User: The target is the ATP-binding subunit of an actinomycete ATP-dependent Clp protease, possibly a single domain: MFDRFTELAKRAVVASQDAALSMGHDFIGTEHLLLGLAQTAGTAGEVLREEGLEPARACAETIRLLEDAGVAATGGKPARDALASIGIDLAEIQRRADDAFGPGAFQFPRPAYTAHAKKALELTVREATALGREHFDTEDMLLGILAEGEGVAIKVLAALHIDPAALRRSVLDRVGSGAS

The starting minibinder is: SKLEKLKKKLKKLQKAAEEKLKKKEEEAKKKGSEEELIEVLFLYFHVYDFFFEIMELADKNPDSREFLIDFFLNQ

Predicted structure:
């Protein structure tokens, strides 16, 4: 499953986690996935920019929307356990990094994904598979966010006056052309 | 160089972590548990991000590089 994600898609997820951290958020939501896609090369970023998403404005709207709403975070215990199983003690790394660089310099594992972000990535896999796609690329992740339909990413798009149906149509047009 | 040794060690550790996650994925497939498959996907993304970011820190920040060399190579 993970091996079917392209390098650009994986890079977009990394950018999403960086965006959440840079905003001081203790969670990764669809809004951060959207920002990560917008900042990454590939079809999703191209479509988002073509439809009028400017990353600076999207970032500003994300910050504004989340100041007005409560946020939920869940711990990253399963990710901590996975790294511990191969001998990486995140608590020890954190303690030593805090001693060397000051508190907060080393923030792993990254925050947990929100329920909406988890659903969006689940729909990425399901819908791309139903379309017979061998790999999951950035455009598949964008389609997954749009199919999820209820996370803060959709509110960001609304605030920017970007129509989700137009985004979906643009992605599908490009995938049809590229697949030929 | 110590940077190249660090990167090689990190790539080996990343592969070891992904192999353990592959076993979890296969177990979830045997159960037919879609929920467990998706949770394993998120573990893959967290593991990927950790190693990607650590390798980026080692490449771009000399102080972080020396810290990471000490932590991973001089344990």
């Amino acid at each position: 499953m993970f091996d079917r994600f392209t390098e650009l898609a994986k890079r977009a997820v990394v950018a999403s986690q960086d965006a959440a951290l840079s905003m001081g958020h203790d969670f990764i939501g669809t809004e951060h996935l959207l920002l990560g896609l917008a900042q990454t090369a590939g079809t999703a970023g191209e479509v988002l920019r073509e439809e009028g998403l400017e990353p600076a404005r999207a970032c500003a709207e994300t910050i504004r929307l989340l100041e007005d709403a409560g946020v939920a975070a869940t711990g990253g215990k399963p990710a901590r356990d996975a790294l511990a199983s191969i001998g990486i003690d995140l608590a020890e790394i954190q303690r030593r990094a805090d001693d060397a660089f000051g508190p907060g310099a080393f923030q792993f594992p990254r925050p947990a994904y929100t329920a909406h972000a988890k659903k969006a990535l689940e729909l990425t896999v399901r819908e791309a598979t139903a379309l017979g796609r061998e790999h999951f690329d950035t455009e598949d992740m964008l389609l997954g966010i749009l199919a999820e339909g209820e996370g803060v990413a959709i509110k960001v798009l609304a605030a920017l006056h970007i129509d989700p149906a137009a985004l979906r149509r643009s992605v599908l047009d490009r995938v049809g052309s590229g697949a030929s | 160089s110590k940077l190249e040794k660090l990167k090689k060690k990190l790539k080996k550790l990343q592969k070891a972590a992904e192999e353990k996650l592959k076993k979890k994925e296969e177990e979830a497939k045997k159960k037919g548990s879609e929920e467990e498959l998706i949770e394993v996907l998120f573990l893959y993304f967290h593991v990927y991000d950790f190693f990607f970011e650590i390798m980026e820190l080692a490449d771009k920040n000399p102080d972080s590089r020396e810290f990471l060399i000490d932590f991973f190579l001089n344990q």

Where do they meet?

Reply: The binder's second helix runs from target Phe2, Lys10 and Val14 across to the loop bearing Phe108 and Arg110. Its first helix touches target Ile86, and its third lies against target Ile93, Arg96 and Phe101. Every structure, gain, loss and tie here is a computed estimate rather than a measurement.

User: If we introduce Phe45Trp, should we expect the binder to improve?

Reply: No, expect a decline. Tryptophan keeps target Phe2, Phe5, Lys10 and Val13 and reaches Tyr113, but binder Tyr48 loses its hydrogen bond to target Glu7. The larger ring may displace its neighbours.

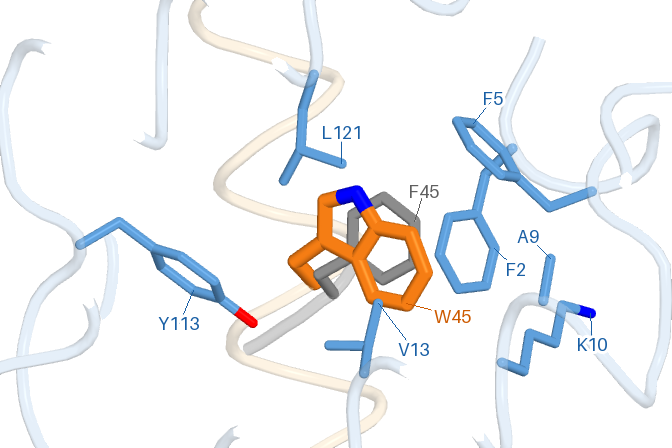
Phe45Trp beside target Phe2, Phe5 and Tyr113, with the old side chain gray, the new orange and target residues blue. Dashes in these pictures mark polar contacts in a single prediction; only those that persist from model to model count as bonds in the text.

User: Is binding diminished in the Glu53Thr variant?

Reply: No, predicted binding is undiminished. A salt bridge to target Arg110 becomes a hydrogen bond, while a negative charge near target Asp18 disappears. These effects may cancel.

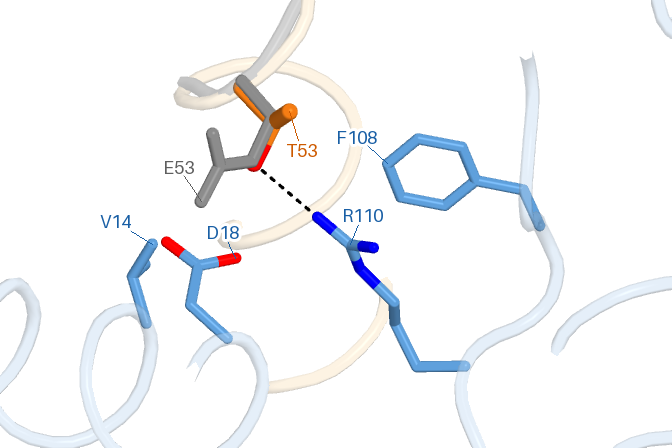
Glu53Thr with target Asp18, Phe108 and Arg110.

User: Should Lys20Tyr/Phe72Val keep, gain or lose binding?

Reply: It is likely to keep it. Position 20 trades target Ile86 for Ala82, and the smaller Val72 lets go of target Ile88, with little net effect.

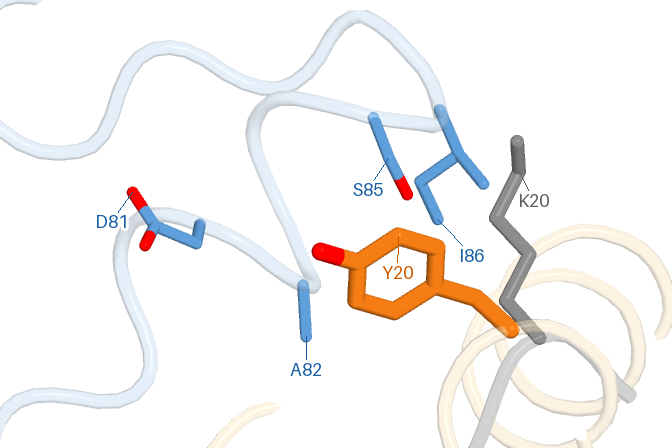
Lys20Tyr with target Ala82, Ser85 and Ile86.

User: Would Phe42Leu/Leu68Phe improve the binder?

Reply: Yes, improvement is expected, and this becomes the parent sequence for the next round. Leu42 retains target Tyr113 and Lys118 but loses Leu121. Phe68 reaches target Ile93 and Phe106, where leucine makes no steady contact. Added hydrophobic packing may explain the gain, though neither mutation is tested alone.

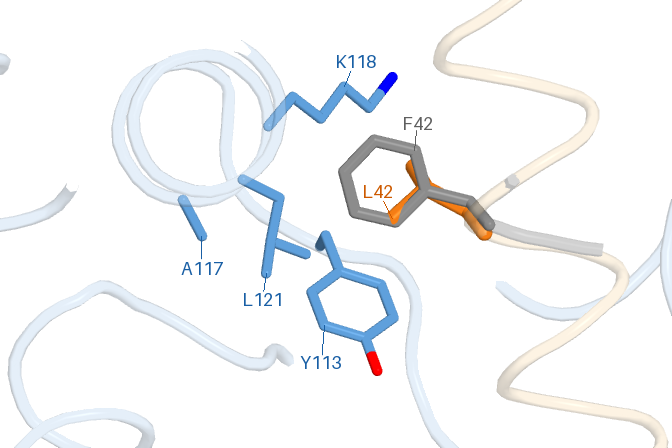
Phe42Leu with target Tyr113, Lys118 and Leu121.

User: Does Leu41Tyr/Tyr48Asp diminish binding?

Reply: Yes, predicted binding falls sharply. In the parent sequence, Leu41 rests against target Met1, Phe2 and Phe5, while Tyr48 covers target Phe2, Lys10 and Val14 and hydrogen-bonds to Glu7. The variant cannot be placed reliably, so its contacts are unknown. Crowding at 41 or an acid near target Glu7 could be responsible.

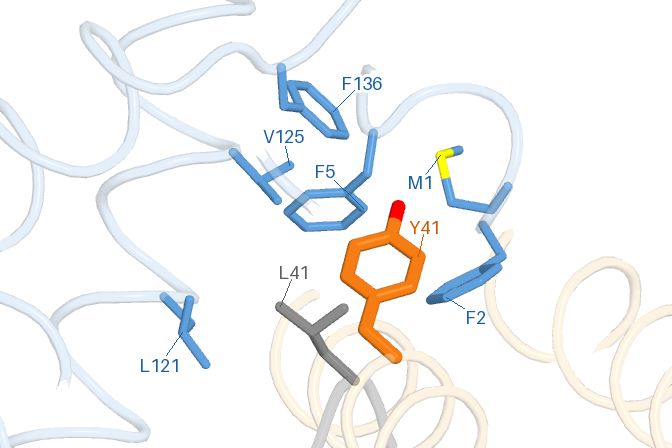
Leu41Tyr with target Met1, Phe2 and Phe5.

User: Is Tyr48Gly expected to keep, gain or lose binding?

Reply: It is likely to lose a great deal. Glycine gives up both the ring's packing and the hydrogen bond to target Glu7, and may also loosen the helix. This single mutation points to Tyr48 as an anchor.

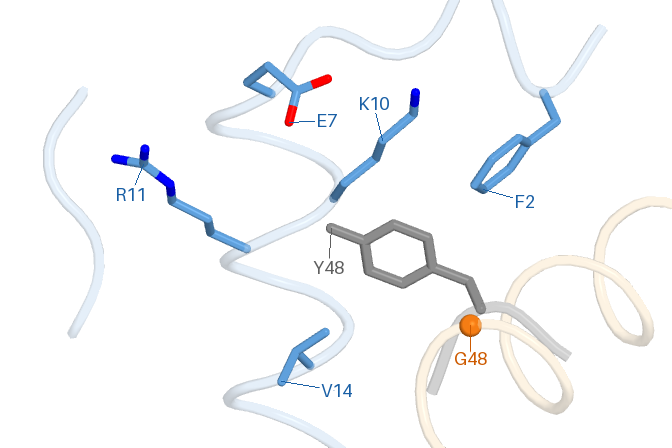
Tyr48Gly with target Phe2, Glu7, Lys10 and Val14.

User: If we introduce Phe52Ile, should we expect improvement?

Reply: No, expect no meaningful change. Isoleucine loses the ring's contacts with target Arg11 and Val14, while binder Asp49 picks up Val14. This ring appears dispensable.

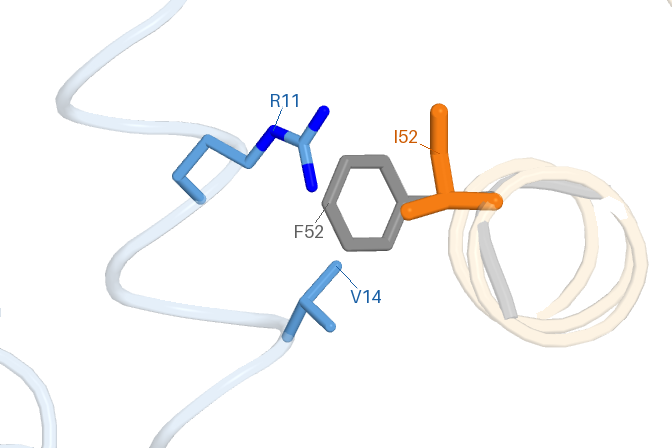
Phe52Ile with target Arg11 and Val14.

User: Is binding diminished with Ile38Val/Phe45Ala?

Reply: Yes, it is predicted to weaken. Val38 keeps target Leu121 and Glu122. Ala45 loses target Phe2, Phe5 and Lys10, despite gaining Val14 and a backbone hydrogen bond to Gln17. Binder Glu39 also loses its salt bridge to target Lys118. The missing ring is a plausible cause, but the mutations are not separated.

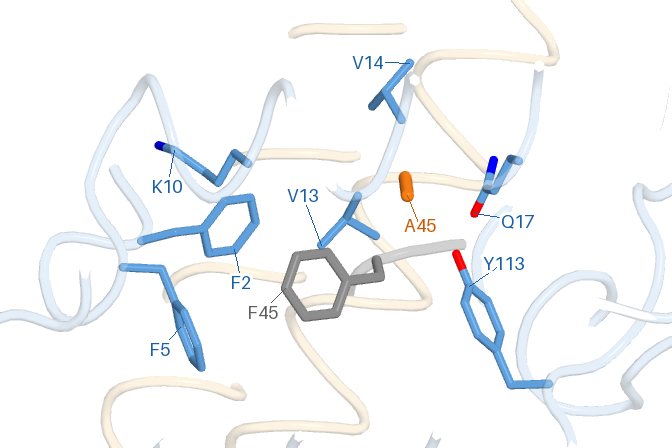
Phe45Ala with target Phe2, Phe5, Val13 and Gln17.

User: Does Ser64Lys keep, gain or lose binding?

Reply: It is likely to gain binding, and joins the parent sequence. Serine only grazes target Phe101 and Phe106, whereas lysine lies along Ala100 and Phe101 and hydrogen-bonds to the Ala100 backbone. Its reach may help, although binder His46 also shifts its contacts along the target loop.

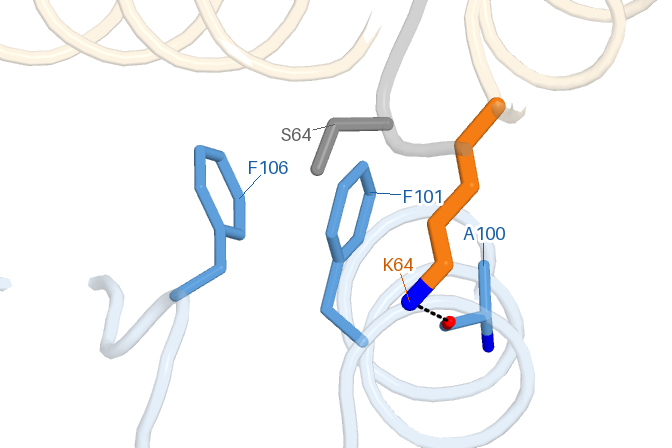
Ser64Lys with target Ala100, Phe101 and Phe106.

User: Should Asp70Asn improve the binder?

Reply: No, expect much the same. Aspartate only brushes target Arg96 in this parent sequence, and asparagine has no lasting contact, so the charge probably contributes little.

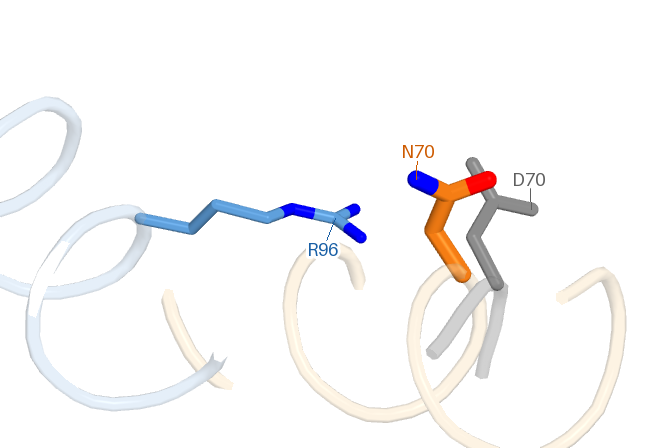
Asp70Asn with target Arg96.

User: Does Ile54Met weaken binding?

Reply: No, computed binding holds level. The flexible methionine keeps target Phe106 and adds Phe108, but the extra contact brings no evident benefit, so Ile54 stays.

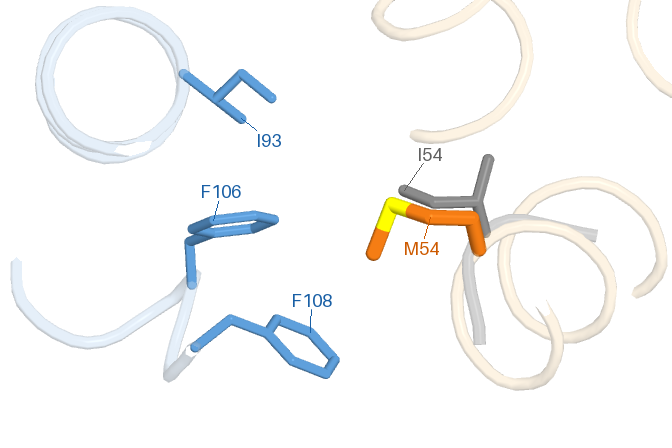
Ile54Met with target Phe106 and Phe108.

User: Would Asp49Ser keep, gain or lose binding?

Reply: A gain is likely, and the mutation enters the parent sequence. Serine keeps the hydrogen bond to target Gln17 and the contact with Phe108, giving up Val14 and a salt bridge to Arg110. It also removes a negative charge beside target Asp18. Relieving that repulsion, or burying less charge, may outweigh the lost bridge.

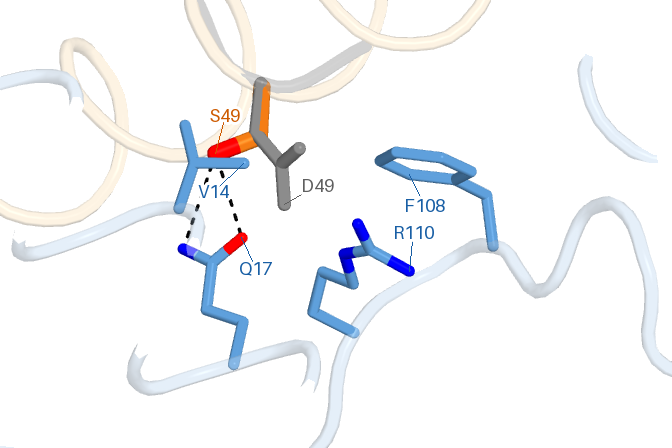
Asp49Ser with target Gln17, Phe108 and Arg110.

User: If we introduce Leu43Glu/Phe71Tyr, should the binder improve?

Reply: No, expect no real change. Glu43 gives up leucine's packing against target Pro78 and Ala79, while Tyr71 keeps the ring's contacts and adds a hydrogen bond to the backbone of target Asp89. A loss and a gain may offset each other.

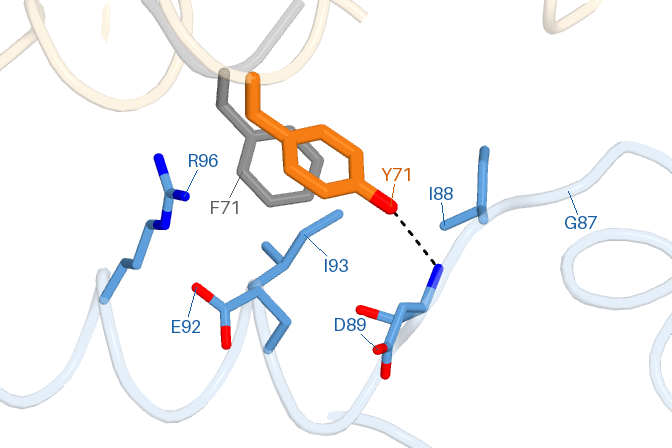
Phe71Tyr with target Asp89, Glu92, Ile93 and Arg96.

User: Is binding diminished in the Lys64Gly variant?

Reply: No, it is predicted to hold, though Lys64 stays in the parent sequence. Glycine loses the hydrogen bond to target Ala100 and scarcely reaches Phe101. Those contacts therefore do not readily explain lysine's advantage over serine.

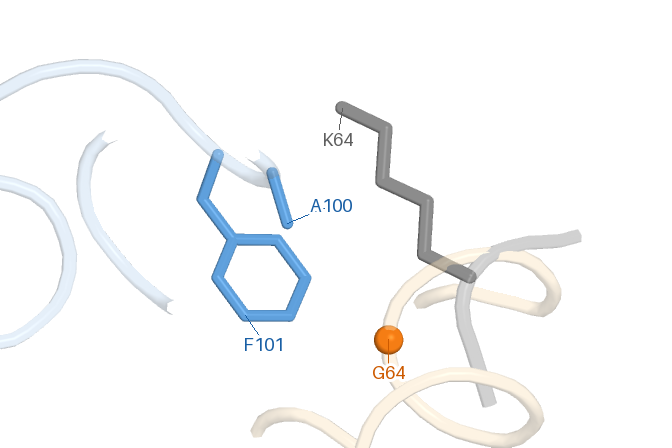
Lys64Gly with target Ala100 and Phe101.

User: Is Leu37Lys/Lys64Ala expected to keep, gain or lose binding?

Reply: It is likely to lose binding. Position 37 skims target Met1 either way, and Ala64 loses the bond to target Ala100 and most contact with Phe101. Since glycine tolerates similar losses, Lys37 may contribute, but the contacts do not settle it.

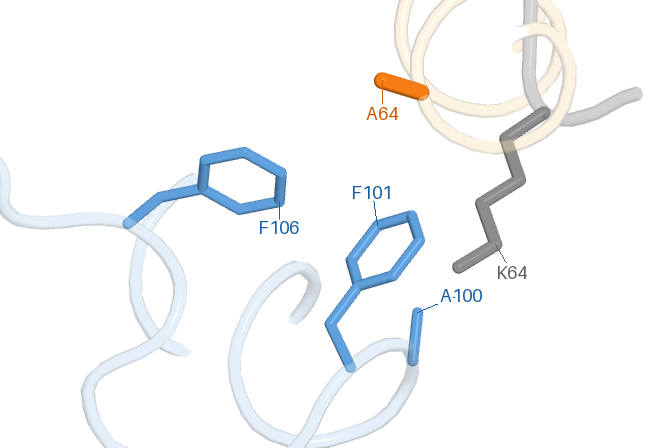
Lys64Ala with target Ala100, Phe101 and Phe106.

User: Should we expect improvement from Glu18Met/Tyr48Val?

Reply: No, expect a steep decline. Binder position 18 stays at the fringe of target Phe2. Val48 keeps target Phe2 but loses Lys10, Val14 and the bond to Glu7. The mutations are paired, but the result fits the earlier cost of removing tyrosine.

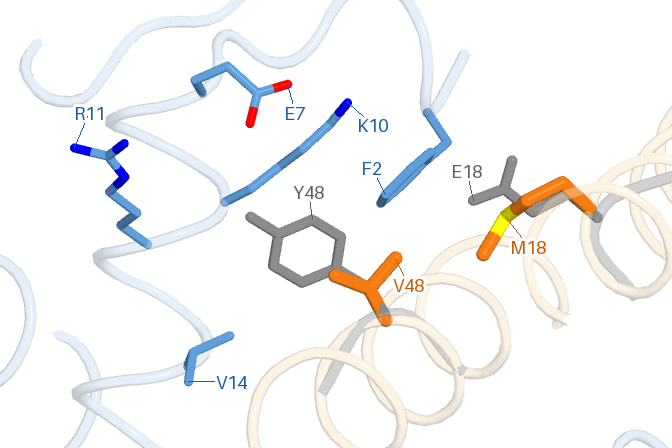
Glu18Met/Tyr48Val with target Phe2, Glu7, Lys10 and Val14.

User: Does Leu42Tyr diminish binding?

Reply: Yes, predicted binding is diminished. Tyrosine keeps target Tyr113 but trades Lys118 for Ala112, suggesting that the longer, polar-tipped side chain settles in a less useful direction.

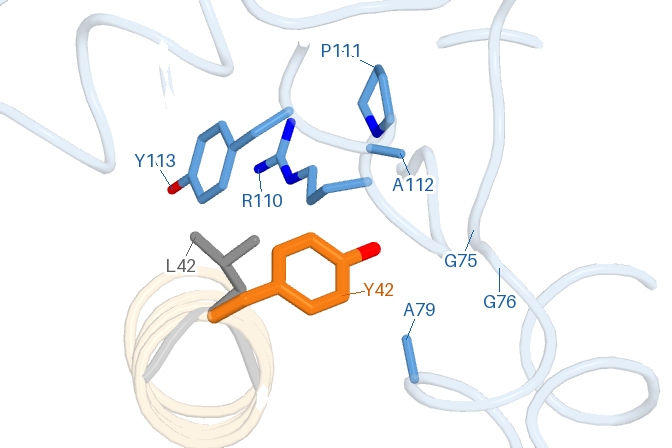
Leu42Tyr with target Ala112 and Tyr113.

User: Which design ranks best overall?

Reply: The Phe42Leu/Asp49Ser/Ser64Lys/Leu68Phe variant is predicted to be far better than the start, with a confidently modelled interface. Its sequence is: SKLEKLKKKLKKLQKAAEEKLKKKEEEAKKKGSEEELIEVLLLYFHVYSFFFEIMELADKNPDKREFFIDFFLNQ

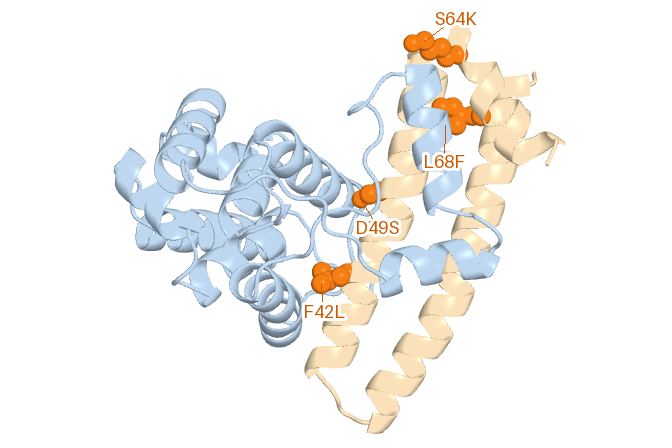
The whole final complex, with the target pale blue, the binder pale orange and side chains differing from the start as orange spheres.

User: What does this target want from a binder?

Reply: The predictions favor an aromatic core on the binder's second helix: Tyr48 spanning target Phe2, Lys10 and Val14 while bonding to Glu7, and Phe45 against target Phe2, Phe5 and Val13. At 49, they prefer a small, neutral serine to an acid beside target Gln17 and Asp18. They also favor Leu42 and Phe68 as a pair, facing target Tyr113 and the Phe101 region respectively. At 64, lysine beats serine, although glycine does about as well as lysine.

Binder positions 52, 53, 54 and 70 tolerate the substitutions tried, and an extra contact alone does not ensure a gain. The predictions argue most strongly against replacing Tyr48, then against tryptophan at 45 or tyrosine at 42 and, less certainly, against alanine at 45.